The surface to be bound poses a problem of mixed chemistry: aromatic and aliphatic side chains lie next to acidic and basic ones. A binder has to cover the greasy parts while leaving the charges either paired or in water. The target is a bacterial O-acetyl-ADP-ribose deacetylase with a Macro domain, and the binder is a helical miniprotein of 91 residues.

Target sequence: MQKPQLLRGDLWEHHSNGAVVAITTGGLLLKDGRCSMPRGCARQAADRFPTLPYTLASQIRNFGMHVFDLGQRIVSFPVEDSPFENPSLQIIERSCRELVELVEFKQWPRIIVPRPGCGHGGLTWNEVKPILERYFDARFYIIQEGEKINGKTC

Starting binder: MPIDPEDMMELIAQVMEFVREYDSPESFRLIIRANDLAQDIEDVKQEYAGGNLTPEEILRILLRNPETRRKFRELRALFQEARREYERRRQ

Predicted complex (target, then binder):
């Protein structure tokens, strides 16, 4: 089985060029009808697509916390129960299985996924990478921020 | 065989209740198909956004499409199989 591919770059540049992208999400529903999307790529998605938090909240209310096709080539990828809790490797593993099912159903030839639970989430790439490699194949591109000036990575 | 809008609404409600109670790969496959139908509903709403269509009127428009009827029958069949598997595990 081929492994997922590593990619450096800007998630939203790839999205604007037509790619299907995942965003890391949680399950906290707000009183005003939104799902909380307060930071990271989720915040960036909500800023770009203001209806997206309402769409996600409706799906969670109807079906529970899952991977969902949210339209506009954006897919939710749960990593935590709420933004006030640490990301869970168990939730990430379930989201991997679900995303593979969704990609197969949609017949998408590629999807771009940020490193789930890393950055602000407190999980390390060494913890997350083996889980993604267990489920993902060559259709999946795991993206990290581009190279930094002075040779620093990510 | 004609599909009544009420049958479609009932199926969707039953699927939602079932998937919240039974979290499995079978349930996720139901969610995927329900979401696909939900997108078809939203497409009809956008096409007729200037009209004050009731939910029943939206579903009647949607069910004129043979592809939508096929998706409904597939969801129903998958749901019936998922319920049978759930009941077998409980015996």
């Amino acid at each position: 089985m081929q492994k997922p591919q590593l990619l450096r770059g800007d998630l939203w540049e790839h999205h604007s060029n037509g790619a299907v992208v995942a965003i890391t999400t949680g399950g906290l529903l707000l009183k005003d009808g939104r799902c909380s999307m307060p930071r990271g790529c989720a915040r960036q998605a909500a800023d770009r697509f203001p209806t997206l938090p309402y769409t996600l909240a409706s799906q969670i209310r109807n079906f529970g916390m899952h991977v969902f096709d949210l339209g506009q080539r954006i897919v939710s990828f749960p990593v935590e129960d709420s933004p006030f809790e640490n990301p869970s490797l168990q939730i990430i593993e379930r989201s991997c299985r679900e995303l593979v099912e969704l990609v197969e159903f949609k017949q998408w030839p590629r999807i771009i996924v940020p490193r789930p639970g890393c950055g602000h989430g407190g999980l390390t790439w060494n913890e997350v990478k083996p889980i993604l490699e267990r489920y993902f194949d060559a259709r999946f591109y795991i993206i990290q921020e581009g190279e930094k000036i002075n040779g620093k990575t990510c | 065989m004609p599909i009544d809008p009420e049958d479609m609404m009932e199926l969707i409600a039953q699927v939602m209740e079932f998937v919240r109670e039974y979290d499995s790969p079978e349930s996720f496959r139901l969610i995927i198909r329900a979401n696909d139908l939900a997108q078809d509903i939203e497409d009809v709403k956008q096409e007729y956004a200037g009209g004050n269509l009731t939910p029943e009127e939206i579903l009647r428009i949607l069910l004129r499409n043979p592809e939508t009827r096929r998706k409904f029958r597939e969801l129903r069949a998958l749901f019936q199989e998922a319920r049978r598997e759930y009941e077998r595990r409980r015996q």

Every structure here is a prediction, and every change in binding is a computer's assessment of such a structure, with nothing measured.

At the start, M16, V19 and R20 of the binder's first helix lie against the target's F63, with M16 and R20 also reaching N62. The binder's loop residue D23 pairs with the target's R94. Its second helix runs across the target's F63, H66, V67 and F68 and a helical face bearing E98, E101, L102 and F105. Each mutant is made from, and compared with, the best design so far, called the incumbent.

## Mutant 1: M16L, F28K

Given M16L and F28K, the model expects greatly diminished binding. L16 keeps the methionine's contacts with the target's N62 and F63. Position 28 changes more: the phenylalanine lay against the target's H66, V67, E98 and E101, whereas the lysine reaches only E98, forming a salt bridge. The binder's V19 and R20 also leave F63, and contact with the target's F68 passes from I31 to N35. An exposed ion pair is probably poor payment for a well-covered ring, although M16L may share the blame.

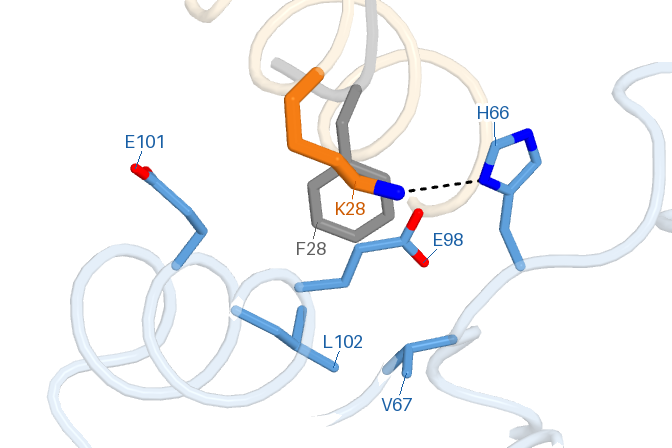
F28K beside the target's H66, V67, E98 and E101, with the old side chain gray, the new one orange and target residues blue. These views use one predicted model apiece and draw its polar contacts as dashes; a bond that most other predictions lack is treated as absent in the text.

## Mutant 2: V19P, F28M

The binder bearing V19P and F28M is predicted to fall far short of the incumbent. It cannot be placed reliably on the target, so we have no new contacts to read. Proline lacks a backbone NH and may distort the first helix where valine met the target's F63, while methionine replaces a flat ring with a flexible chain. Either could be responsible.

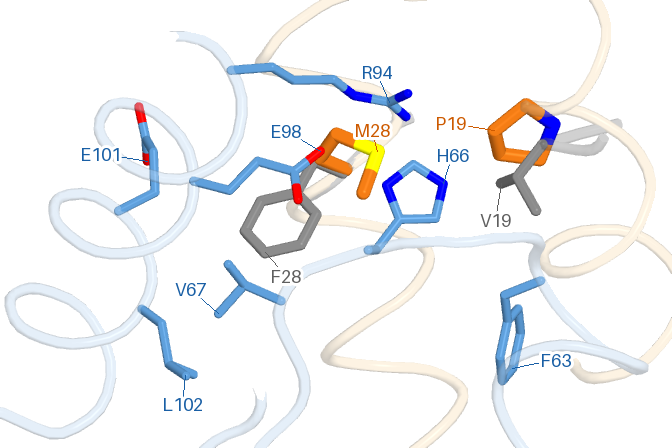
F28M and V19P laid onto the earlier design's pose, near the target's F63, H66, V67, E98 and E101.

## Mutant 3: R20Y, R29L

R20Y with R29L is expected to weaken binding sharply. Y20 still touches the target's F63 but gives up N62. In the second helix, R29 both lay against the target's E101 and formed a salt bridge with it; leucine only grazes that glutamate. Removing a carboxylate's partner is a plausible cost, as is the poorer fit of tyrosine.

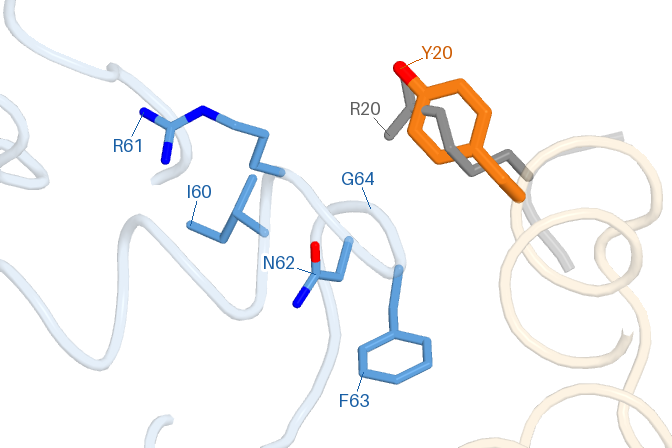
R20Y beside the target's R61, N62 and F63.

## Mutant 4: D4T, R20L

With D4T and R20L, the model anticipates improved binding, and this mutant becomes the incumbent. Binder position 4, in a loop, makes no lasting contact with the target before or after. L20 touches the same target residues as the arginine did, N62 and F63, so the contacts alone do not explain the gain. Leucine favors helices and may cover the F63 ring without bringing a charge along, but its effect is not separated from that of D4T.

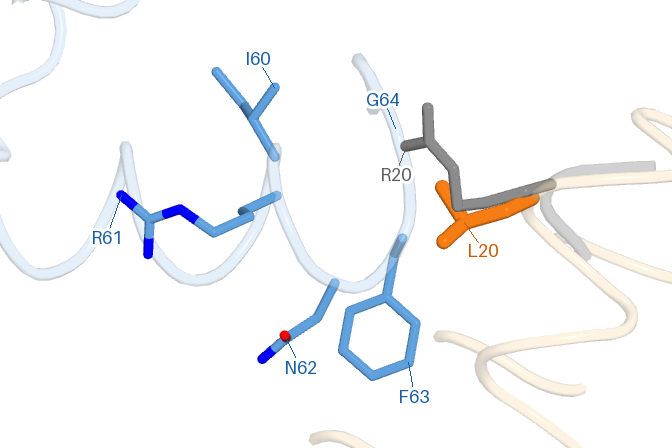
R20L beside the target's R61, N62 and F63.

## Mutant 5: D23W, A34P

The mutant carrying D23W and A34P does far worse than the incumbent in the prediction. No dependable bound arrangement emerges. Tryptophan cannot replace the aspartate's salt bridge to the target's R94, and proline lands within the second helix, where alanine touched the target's F63. Both a lost ion pair and a bent helix are reasonable suspects.

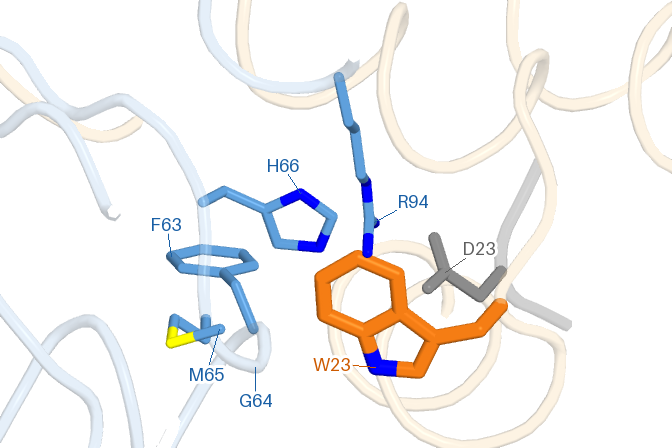
D23W laid onto the earlier design's pose, near the target's H66 and R94.

## Mutant 6: D23E, F28R, R33K, A34M

Together, D23E, F28R, R33K and A34M are expected to weaken binding severely. The model is unsure where this binder sits. D23E and R33K preserve charge but alter reach, toward the target's R94 and F105 respectively. The other mutations are more drastic: arginine replaces the ring at 28, and methionine may crowd the target's F63 where alanine fitted. We cannot apportion the loss among them.

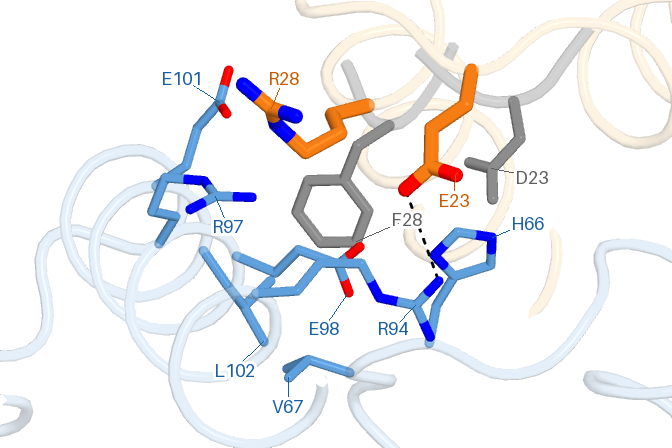
F28R and D23E with the target's H66, V67, R94, E98 and E101.

## Mutant 7: Q14D, F28Y, R29K, I31V

Given Q14D, F28Y, R29K and I31V, the model expects better binding, and all four pass into the new incumbent. Y28 keeps a ring against the target's H66, E98 and E101, and trades packing on V67 for a hydrogen bond to its backbone. K29 preserves the salt bridge to E101 and also lies against that residue, while the binder's I32 loses touch with it. V31, though smaller than isoleucine, still meets the target's F63, H66 and F68. Position 14 has no stable contact either way.

The hydrogen bond is an attractive explanation, since tyrosine can satisfy a backbone polar group without surrendering the ring. With four simultaneous mutations, that remains an inference.

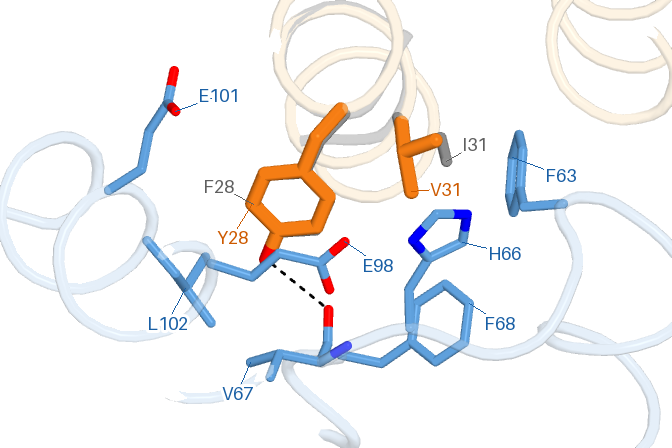
F28Y and I31V among the target's F63, H66, V67, F68, E98 and E101.

## Mutant 8: L20N, D23E, Y28Q, I32E

The binder bearing L20N, D23E, Y28Q and I32E is predicted to trail the incumbent badly. Its position on the target is uncertain. Polar side chains replace the leucine on the target's F63, the ring beside H66 and the isoleucine on L102 and F105, probably leaving too little nonpolar surface. E32 would also bring negative charge near the target's E101, and E23 lengthens the partner of R94.

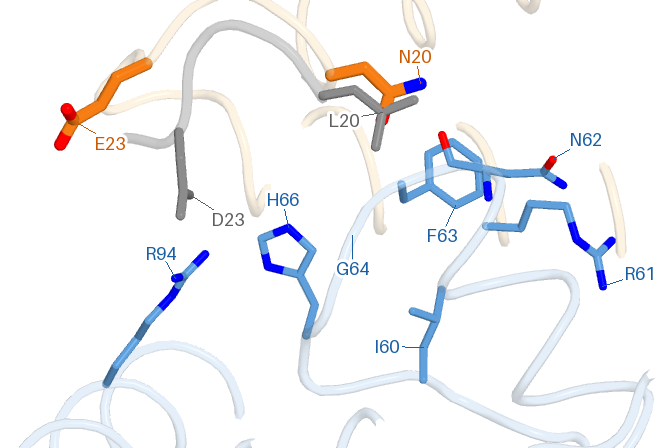
L20N and D23E laid onto the earlier design's pose, near the target's N62, F63 and R94.

## Mutant 9: D36H, A82Q

D36H with A82Q is expected to weaken binding. In the incumbent, D36 of the second helix rests on the target's F105 and forms a salt bridge with K106. Histidine, usually neutral, keeps the F105 contact but loses the bridge. New contacts from the binder's Y28 to V67 and from I32 to E101 apparently do not compensate. Position 82, in the fourth helix, holds no contact with the target in either form.

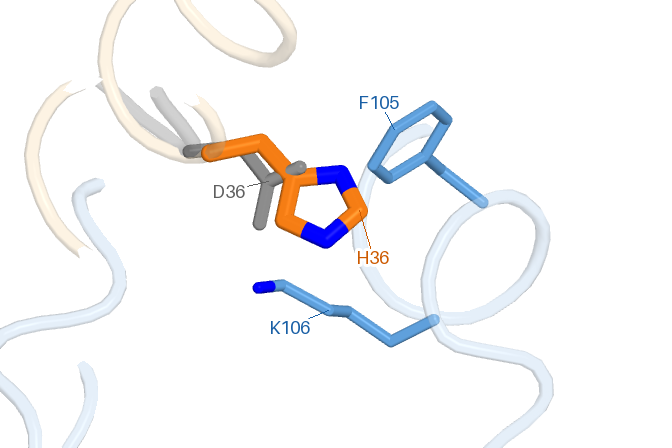
D36H beside the target's F105 and K106.

## Mutant 10: D36H, A38S

For D36H paired with A38S, the model expects diminished binding. H36 again stays on the target's F105 without bridging to K106, and the binder's Y28 and I32 gain the same contacts as before. Neither alanine nor serine at 38 engages the target consistently, which directs suspicion to the shared mutation.

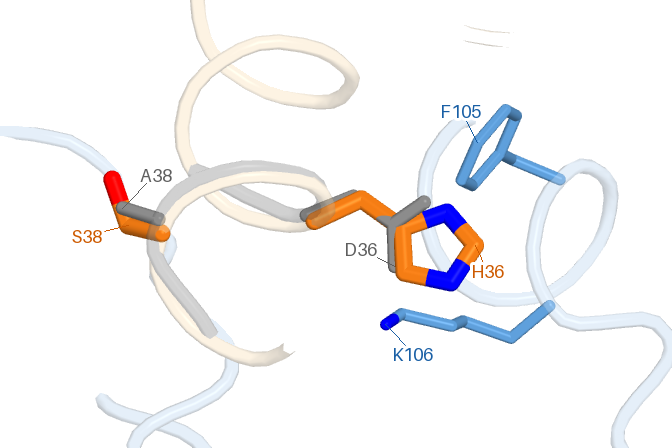
D36H and A38S, with the target's F105 and K106.

## Mutant 11: M16V, V19W, L20Y, N35I

The mutant with M16V, V19W, L20Y and N35I falls far below the incumbent in predicted binding. V16 no longer holds the target's N62 and F63, and Y20 leaves F63 and merely brushes N62, although W19 extends from F63 to H66. In the incumbent, the binder's N35 donates or accepts hydrogen bonds with the target's Q59 and the backbone of D69. Isoleucine keeps the packing on Q59 and F63 and adds F68, but its side chain cannot hydrogen-bond.

The binder's K29 also loses its bridge to E101, and V31 leaves H66 and F68. Such scattered losses suggest that the reshaped side chains shift the binder as a whole.

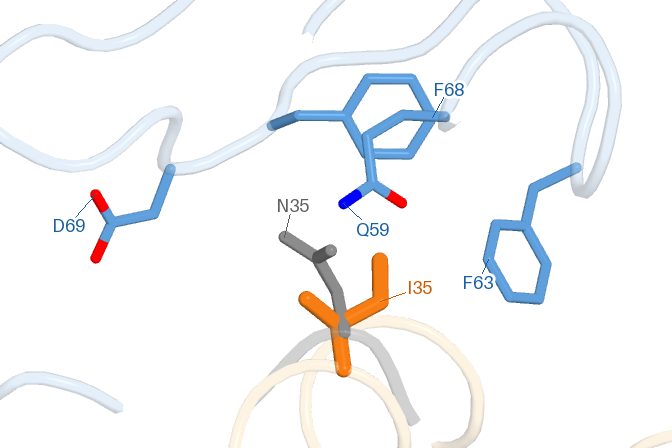
N35I among the target's Q59, F63, F68 and D69.

## Mutant 12: D36H, E87A

Combining D36H and E87A is expected to weaken binding. Position 87, in the binder's fourth helix, has no persistent target contact, and the interface changes just as in mutants 9 and 10. D36H is never tested alone, but the same outcome with three different noncontacting companions is good evidence that the bridge to the target's K106 matters.

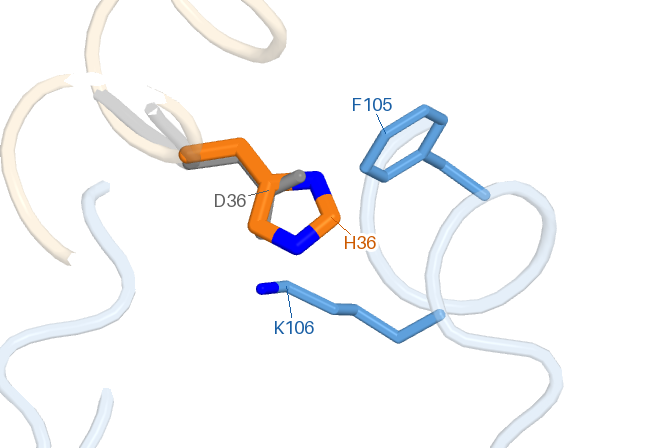
D36H next to the target's F105 and K106.

## Mutant 13: L20Y, K29R, I32W, R33L

Given L20Y, K29R, I32W and R33L, the model expects much poorer binding. It finds no convincing placement. K29R restores a residue that previously paired with the target's E101, making it an unlikely culprit. Tryptophan may be too large for the isoleucine's place against the target's L102 and F105, and tyrosine at 20 has already appeared in two heavy predicted losses. The part played by R33L, beside F105, is unresolved.

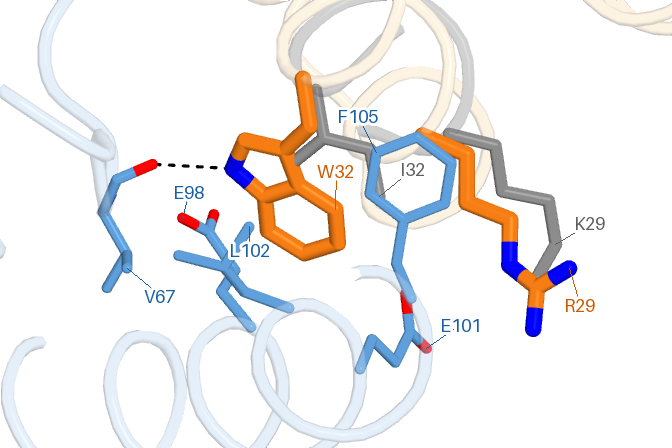
I32W and K29R near the target's E101, L102 and F105.

## Mutant 14: M16A, Y28F, R33L, Q39N

The binder bearing M16A, Y28F, R33L and Q39N is predicted to underperform the incumbent. F28 keeps the ring contacts with the target's H66, E98 and E101 but loses the hydrogen bond to V67. A16 still touches N62 and F63, and L33 still touches F105. Binder residue 39 exchanges a faint contact with the target's G71 for a hydrogen bond to the D69 backbone, and I32 regains E101. The result fits a useful role for the tyrosine hydroxyl, though the smaller side chain at 16 or the lost charge at 33 could also contribute.

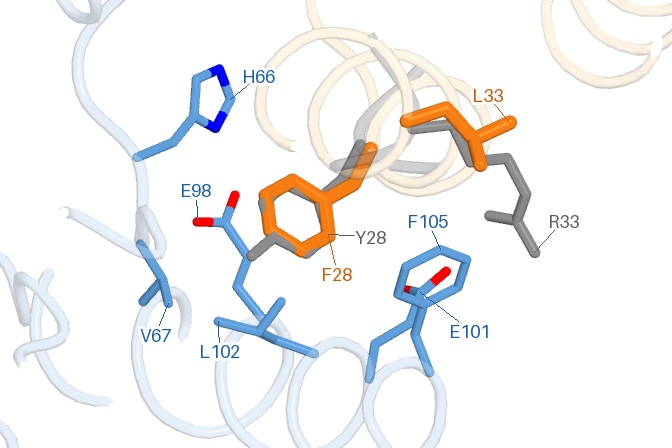
Y28F and R33L with the target's H66, V67, E98, E101 and F105.

## Mutant 15: R33E, D36S

R33E with D36S is expected to weaken binding greatly. Both new residues still touch the target's F105, but serine cannot form the salt bridge to K106, and the binder's K29 stops packing against E101. The drop exceeds those seen with D36H, which also removes the bridge. Perhaps the new negative charge at 33 sits badly near the target's acidic face, or serine covers F105 less well than histidine.

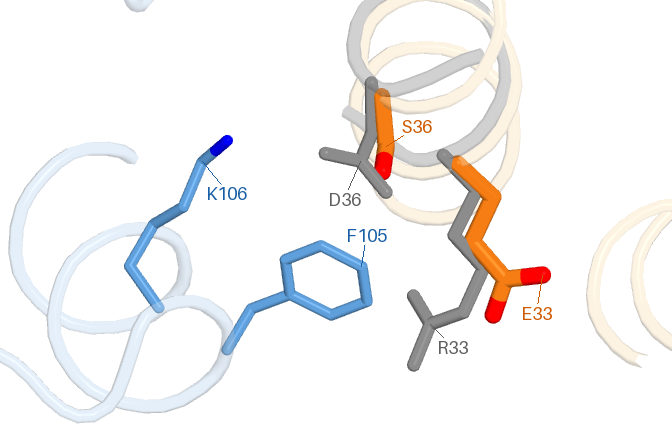
D36S and R33E beside the target's F105 and K106.

## What the target wants

The best design is mutant 7, which carries D4T, Q14D, R20L, F28Y, R29K and I31V. Its interface is modelled with confidence, and it is predicted to bind better than the starting design.

Final binder: MPITPEDMMELIADVMEFVLEYDSPESYKLVIRANDLAQDIEDVKQEYAGGNLTPEEILRILLRNPETRRKFRELRALFQEARREYERRRQ

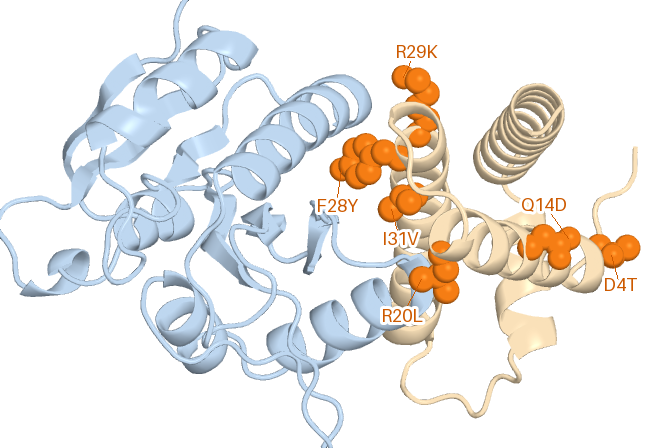
The final complex, with the target pale blue, the binder pale orange and the side chains that differ from the start as orange spheres.

The predictions favor a close nonpolar fit around the target's F63, supplied by the binder's M16, V19, L20, V31 and A34, with I32 covering the target's L102 and F105. At binder position 28 they favor an aromatic ring, preferably tyrosine, which can also hydrogen-bond to the V67 backbone.

Around this core, the favored designs match the target's polar groups: D23 for R94, lysine or arginine at 29 for E101, N35 for Q59 and the D69 backbone, and D36 for K106. R33 stays against F105. Of these preferences, the acid at 36 is best supported; the others rest on combined mutations.

With that caveat, the predictions argue against proline in the contacting helices, bulky aromatics at 19, 20 or 32, nonaromatic residues at 28, acids at 32 or 33, and exchanging a paired polar side chain for a hydrophobic one.